Designing a nanobody against a HicB-like antitoxin

The target is a HicB-like antitoxin domain-containing protein from a toxin-antitoxin system, and the sequence used may be a single domain of it. The site combines a helical face of hydrophobic and charged residues with neighbouring strands and an acidic loop.

Target sequence: MRLVITMYPDDEDGGWVVECPAIPGCISEGDTKEEALENIQEAIVLCLDVRRAKGMPLIVETYEIEVAA

Starting binder, a nanobody of 124 residues: EVQLVESGGGLVQPGGSLTLSCAASGFISSDSFMAWYRQAPGKKRELVAGIVDEDNIIYMDSVKGRFTISRDNAKNSVYLQMNSLRAEDTAVYYCATEYKYGYSSRYNILRALWGQGTLVTVSS

Predicted structure:
Amino acid sequence: MRLVITMYPDDEDGGWVVECPAIPGCISEGDTKEEALENIQEAIVLCLDVRRAKGMPLIVETYEIEVAA
Amino acid sequence: EVQLVESGGGLVQPGGSLTLSCAASGFISSDSFMAWYRQAPGKKRELVAGIVDEDNIIYMDSVKGRFTISRDNAKNSVYLQMNSLRAEDTAVYYCATEYKYGYSSRYNILRALWGQGTLVTVSS
Repeated sequence: MRLVITMYPDDEDGGWVVECPAIPGCISEGDTKEEALENIQEAIVLCLDVRRAKGMPLIVETYEIEVAA
Repeated sequence: EVQLVESGGGLVQPGGSLTLSCAASGFISSDSFMAWYRQAPGKKRELVAGIVDEDNIIYMDSVKGRFTISRDNAKNSVYLQMNSLRAEDTAVYYCATEYKYGYSSRYNILRALWGQGTLVTVSS
């Protein structure tokens, strides 16, 4: 399974915040980008298994839209 | 830092039973997912059973009816009762949990916590 990840720097504590938009609430962090990516991968596994345990769709729908910018 | 410690693994004959225990060294939220995964030599780690609460439990197909997961929130512990064990159940069993901590007023950070694993060997 391939998923899009967003990542941004943590202004308050340093390091990186990462999240998986397709899985609501799946947000993690790491001191380096590499650590953050490892942490979110493991967080995703657990989030998907939580959703399976609850009988929920594994991911939400995502769409691309065009905007004038 | 919260740590997970598994126990209860060992050598057992086919058809036998074992109980695995996993204790967290600190607080785990009562609505956090706790689970057992296993990894046999040369295979990928796979979910065996997971629990949020008594109404939200998952088992892999090959263990349904033989294994039972349960949790004791007062002890920060999760258990796996394994009955009717087969050679194919031989693996290192890992306890895992969602560990959530507050980052801001809007959301919690989620980390996966893993234990060191306990070996289960089913052999004649």

The nanobody meets the helix with its framework and its binding loops, CDR1, CDR2 and CDR3, while CDR3 also reaches across the strands. Each round mutates the best design so far, called the parent. Every structure and binding verdict here is computed, not measured.

1. F33Y+N56P changes the binder's Phe33 in CDR1, which rests on target Leu46, Asp49 and Val50, and its Asn56 in CDR2, which touches target Lys54. Once both are in the sequence, predicted affinity is lower, so the parent stays. The model gives no reliable pose. Proline may restrict the CDR2 backbone unfavorably, but this round alone cannot separate the mutations.

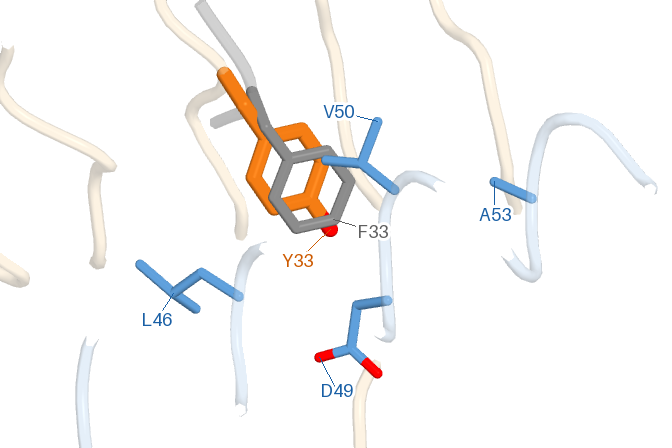
Close-up of F33Y, with the old side chain gray, the new one orange, and target Leu46, Asp49, Val50 and Ala53 blue. Here and below, any dashes link polar atoms that lie close in one sampled model; the text counts only contacts that most of the models share.

2. F33H+R111H replaces the same helix-facing Phe33 along with CDR3's Arg111, which lies against target Asn39. Modelled target engagement is greatly reduced relative to the parent, and the pair is dropped. The new contacts are uncertain. A smaller, more polar ring may cover the helix poorly, though losing the arginine could also matter.

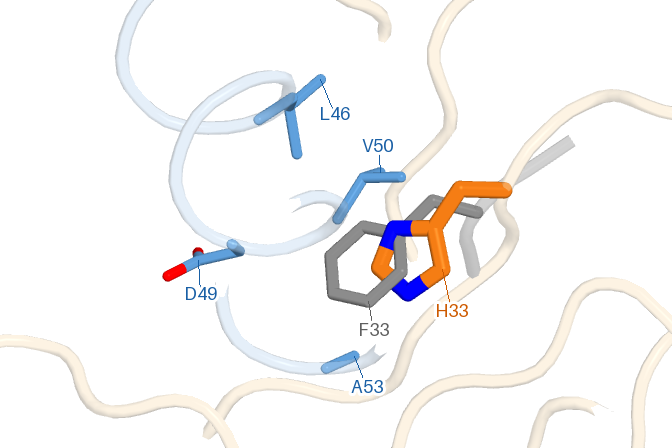
F33H beside target Leu46, Asp49, Val50 and Ala53.

3. F33Y alone adds a hydroxyl to the ring lying on target Leu46, Asp49 and Val50. Here's the takeaway: predicted binding holds steady, and the parent is retained. Tyrosine keeps those contacts, while binder Tyr103 loses touch with target Val17. This tolerance points to the proline, alone or in combination, as the likely problem in round 1.

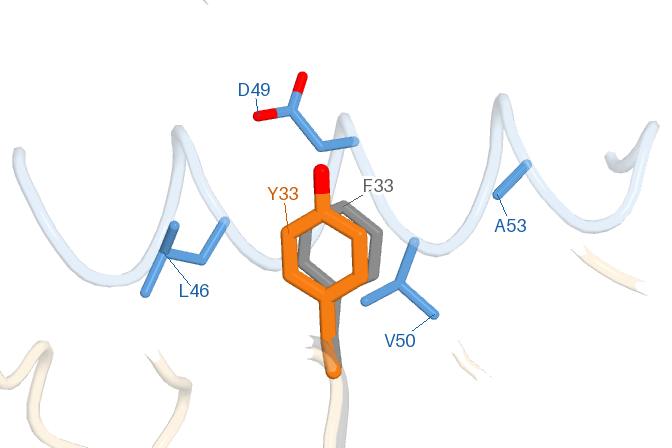
F33Y with target Leu46, Asp49, Val50 and Ala53.

4. V52Q+A112F alters CDR2's Val52, next to target Lys54, and CDR3's Ala112, which sits against target Glu42 and Leu46. With both in place, affinity is expected to fall, and neither is kept. No dependable structure emerges. Phenylalanine might crowd the helix, or glutamine might give up a useful nonpolar contact.

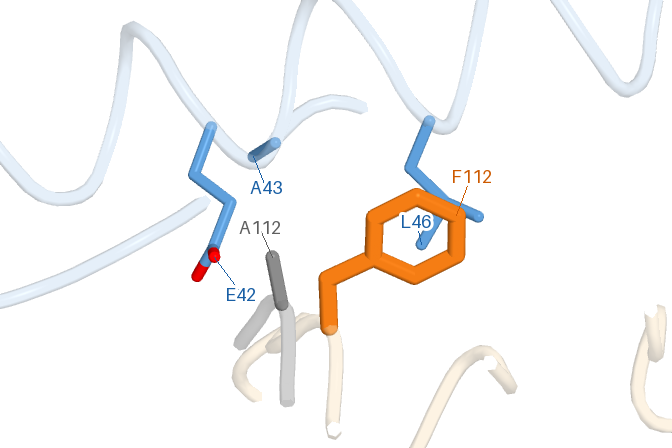
A112F beside target Glu42, Ala43 and Leu46.

5. F33D puts a short acidic side chain in place of the CDR1 ring covering target Leu46, Asp49 and Val50. Computed engagement falls far below that of the parent, which stays. The pose is unresolved, but aspartate probably both uncovers the hydrophobic patch and repels target Asp49.

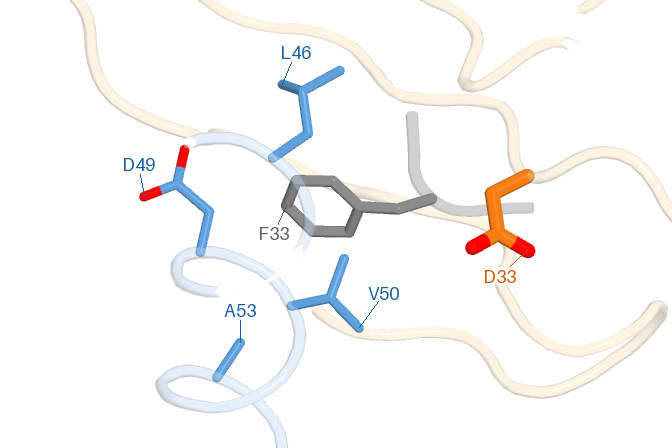
F33D with target Leu46, Asp49, Val50 and Ala53.

6. L110Y enlarges CDR3's Leu110, which touches target Ala43 and hydrogen-bonds through its backbone to target Ser28 and the backbone of Ile27. The takeaway is that predicted binding deteriorates, so leucine remains. The variant cannot be placed with confidence. A bulky ring may fit poorly between helix and strand, straining the backbone pairing.

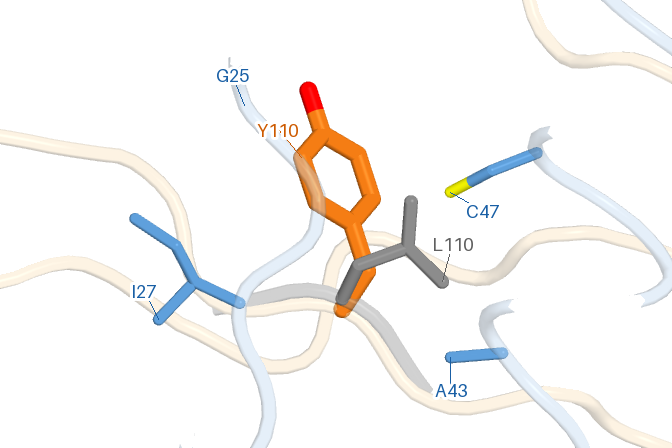
L110Y among target Gly25, Ile27, Ala43 and Cys47.

7. N56S shortens the CDR2 residue that leans on target Lys54. Once serine is in the sequence, predicted affinity is essentially unchanged, and the parent stands. Serine still meets that lysine, and binder Tyr103 picks up contact with target Glu29. The asparagine amide therefore seems dispensable.

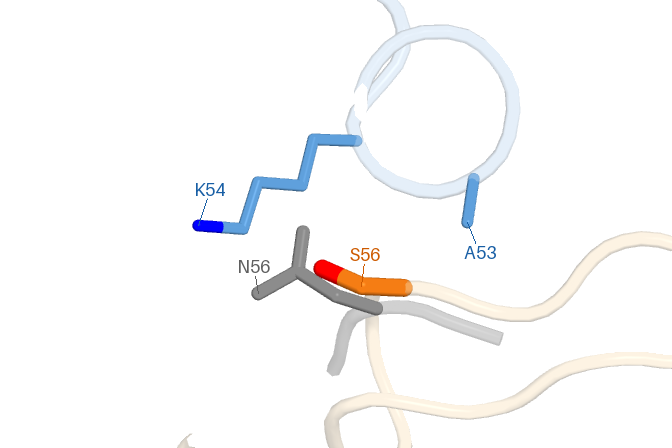
N56S beside target Ala53 and Lys54.

8. T97V swaps a hydroxyl for a methyl at the base of CDR3, where Thr97 only grazes target Leu46. Modelled engagement is comparable to the parent's, and the mutation is not adopted. Valine is just as marginal a contact, which probably explains why this similarly shaped residue changes so little.

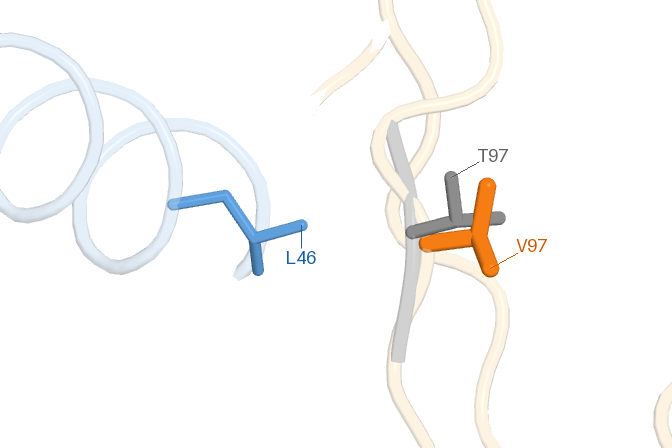
T97V near target Leu46.

9. I58R introduces a positive charge at CDR2's Ile58, which lies against target Arg52 and Ala53. The takeaway here is weaker predicted binding, so isoleucine stays. Without a trustworthy pose, repulsion from target Arg52 is a plausible but unconfirmed cause.

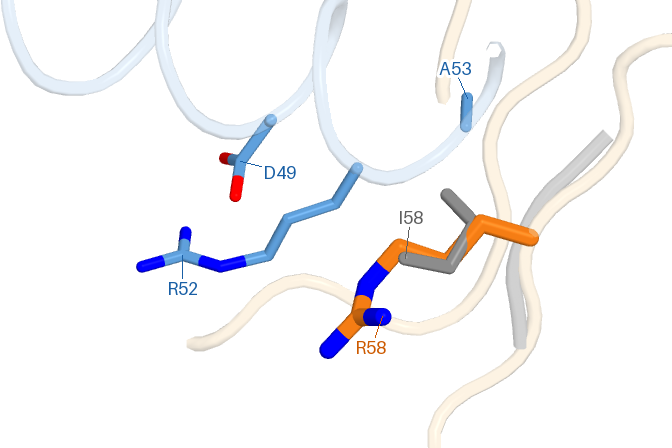
I58R with target Asp49, Arg52 and Ala53.

10. Y103H changes CDR3's Tyr103, which hydrogen-bonds to target Asp10 and rests against both it and Val17. With histidine in the sequence, predicted affinity is higher, and this design becomes the parent. His103 keeps the hydrogen bond but gives up the packing. A smaller polar ring may suit this acidic region, although the contacts alone do not explain the gain.

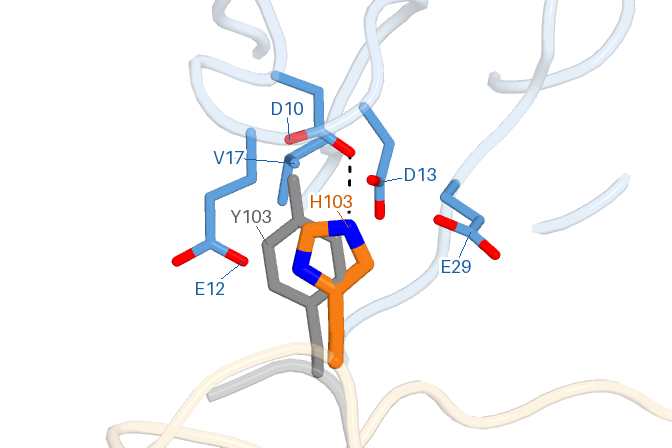
Y103H among target Asp10, Glu12, Asp13, Val17 and Glu29.

11. I109V trims CDR3's Ile109, which lies along the target strand at Ile27, Ser28 and Glu29. Computed engagement improves relative to the parent, and the mutation is carried forward. Valine keeps the same partners. Binder His103 now touches target Glu29, and binder Ser104 meets target Glu12 and makes a backbone hydrogen bond to Asp13, while binder Tyr107 leaves target Ile27. The smaller side chain may let CDR3 settle toward the acidic loop.

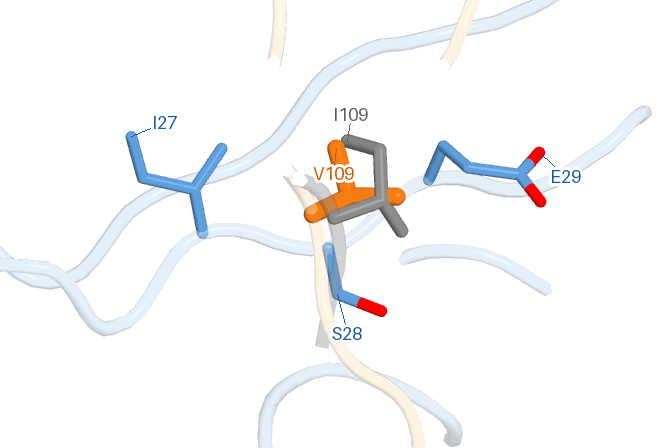
I109V against target Ile27, Ser28 and Glu29.

12. F33Y+E98L changes Phe33, which in this parent touches target Asp49 and Val50, and CDR3's Glu98, which touches target Leu46 and Val50. Here's the takeaway: predicted binding improves, and both mutations join the parent. Tyr33 covers target Leu46, Asp49 and Val50 and hydrogen-bonds to Asp49, while Leu98 nestles against target Ala43, Leu46 and Cys47. Binder Val52 gains contact with target Val50, and binder Leu110 loses target Ala43. Leucine plausibly suits this nonpolar patch better than a carboxylate does. F33Y was neutral in an earlier parent, but E98L is untested alone, so the gain may need both.

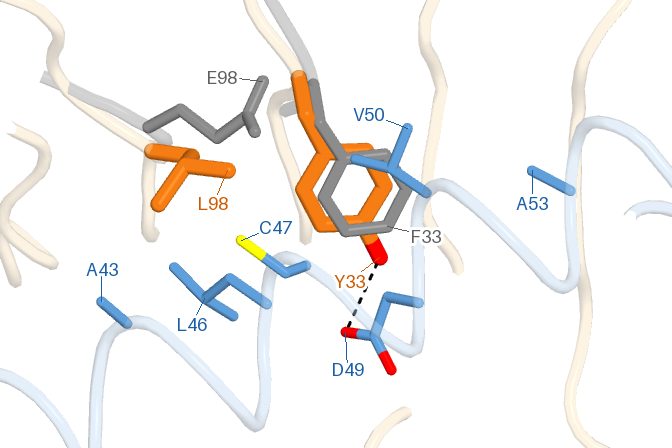
F33Y+E98L with target Ala43, Leu46, Cys47, Asp49, Val50 and Ala53.

13. I58W places a large indole where CDR2's Ile58 meets target Arg52 and Ala53. Once it is in the sequence, expected affinity is much lower, and the parent is kept. Tryptophan reaches the same residues, but binder Tyr33 loses its hydrogen bond to target Asp49, and binder Val52 parts from target Val50. The extra bulk seems to disturb how its neighbours sit on the helix.

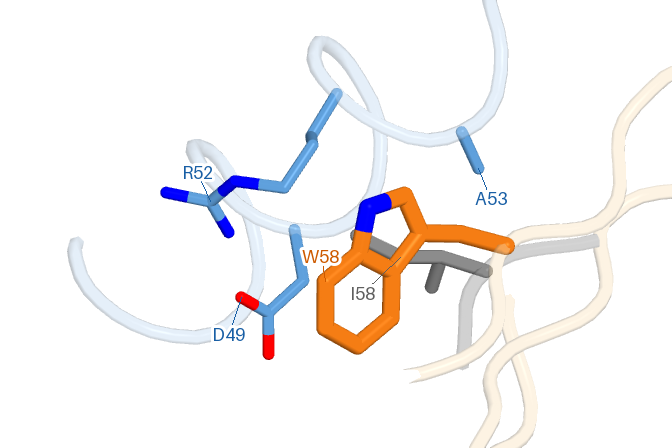
I58W beside target Asp49, Arg52 and Ala53.

14. V52I lengthens CDR2's Val52, now in contact with target Val50 and Lys54. Predicted engagement is comparable to the parent's, so valine is retained. Isoleucine keeps those contacts, and target Glu12 gains a hydrogen bond from binder Ser104 and a salt bridge with binder Arg106. There appears to be room for another carbon, but the added contacts bring no clear benefit.

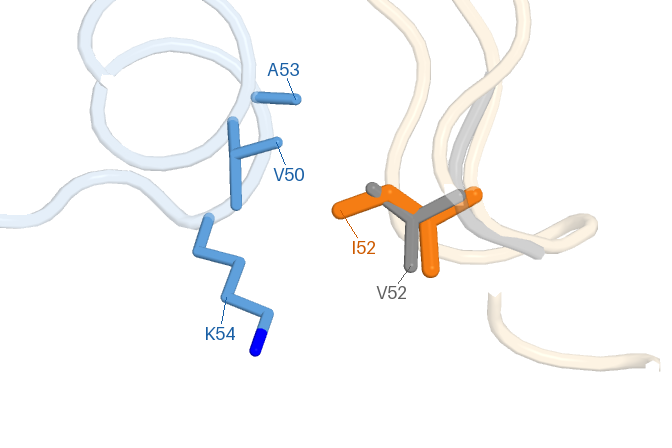
V52I with target Val50, Ala53 and Lys54.

15. L98F puts an aromatic ring where CDR3's Leu98 fits against target Ala43, Leu46 and Cys47. The takeaway is that modelled binding deteriorates sharply, and leucine stays. Phenylalanine additionally reaches target Val50, and binder Trp114 gains target Leu46. However, binder Tyr33 and Tyr37 both lose that leucine, and Tyr33 no longer hydrogen-bonds to target Asp49. The ring probably makes room for itself at their expense.

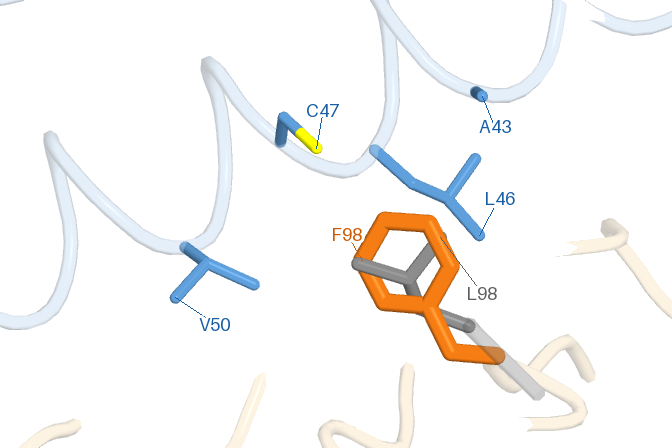
L98F among target Ala43, Leu46, Cys47 and Val50.

16. I57D+L98R adds charges at CDR2's Ile57, which only brushes target Ala53, and at Leu98, seated on target Ala43, Leu46 and Cys47. With both present, predicted affinity is far lower, and the pair is discarded. No reliable pose is available. Arginine in a nonpolar patch is a likely cost, though aspartate could also unsettle CDR2.

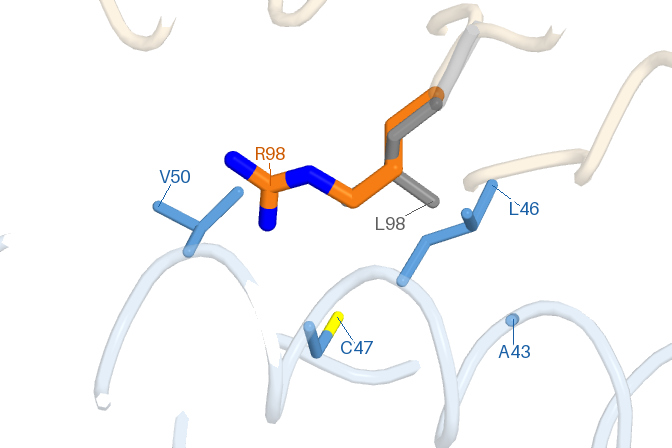
L98R with target Ala43, Leu46, Cys47 and Val50.

17. Y101R replaces CDR3's Tyr101, which hydrogen-bonds to target Glu29. Computed engagement is reduced relative to the parent, so tyrosine remains. Despite its opposite charge, arginine scarcely reaches the glutamate. Binder His103 shifts its packing from target Glu29 to Asp10, and binder Trp114 gains target Leu46. Meanwhile, binder Tyr33 loses its bond to target Asp49, and binder Val52 leaves target Val50. Geometry seems to matter more here than charge.

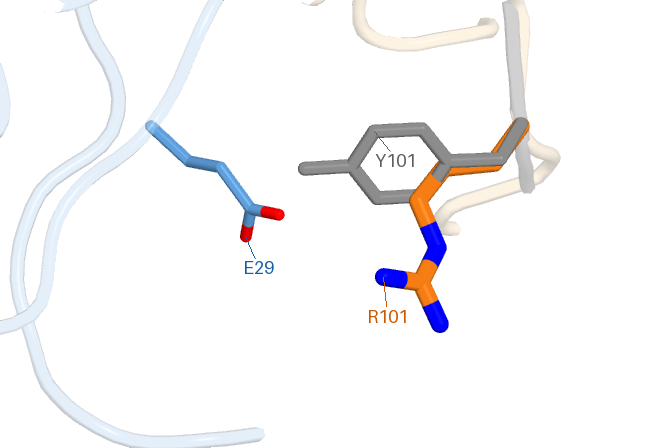
Y101R near target Glu29.

The best design is the one from round 12, carrying F33Y+E98L+Y103H+I109V. It is predicted to bind far better than the starting nanobody, and its interface is modelled with confidence.

Final sequence: EVQLVESGGGLVQPGGSLTLSCAASGFISSDSYMAWYRQAPGKKRELVAGIVDEDNIIYMDSVKGRFTISRDNAKNSVYLQMNSLRAEDTAVYYCATLYKYGHSSRYNVLRALWGQGTLVTVSS

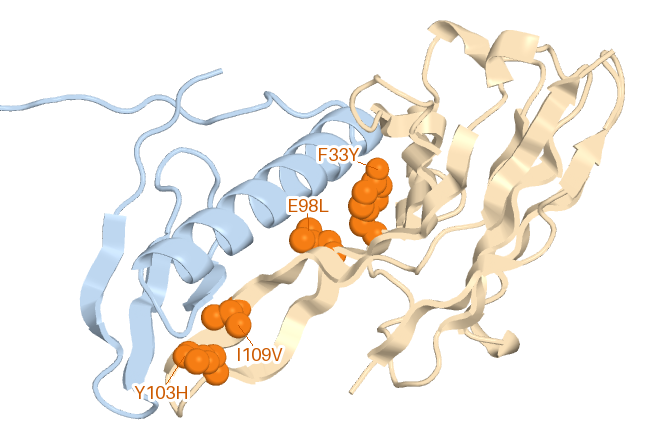
The whole final complex, with the target pale blue, the binder pale orange, and side chains that differ from the start as orange spheres.

On the target helix, the predictions favor close-fitting hydrophobic cover with polar bonds at its edge. Binder position 33 suits a six-membered aromatic ring over target Leu46 and Val50. The best combination tried is tyrosine there, bonded to target Asp49, with leucine at binder position 98 against target Ala43, Leu46 and Cys47. In CDR2, isoleucine is preferred at 58, while 52 accepts valine or isoleucine and 56 accepts asparagine or serine. Framework Tyr37 and Trp114 hydrogen-bond to target Asp49 and Glu42 respectively, though neither is tested by mutation.

Along the strands and acidic loop, the predictions favor a CDR3 with Leu110 paired to the backbone of target Ile27, a compact valine at 109, Tyr101 bonded to target Glu29, and His103 bonded to target Asp10. They argue against an acid at binder position 33, arginine at 58 or 101, and bulky rings at 58, 98 or 110. Above all, they favor side chains that fit their own spot while leaving neighbouring contacts on the helix intact.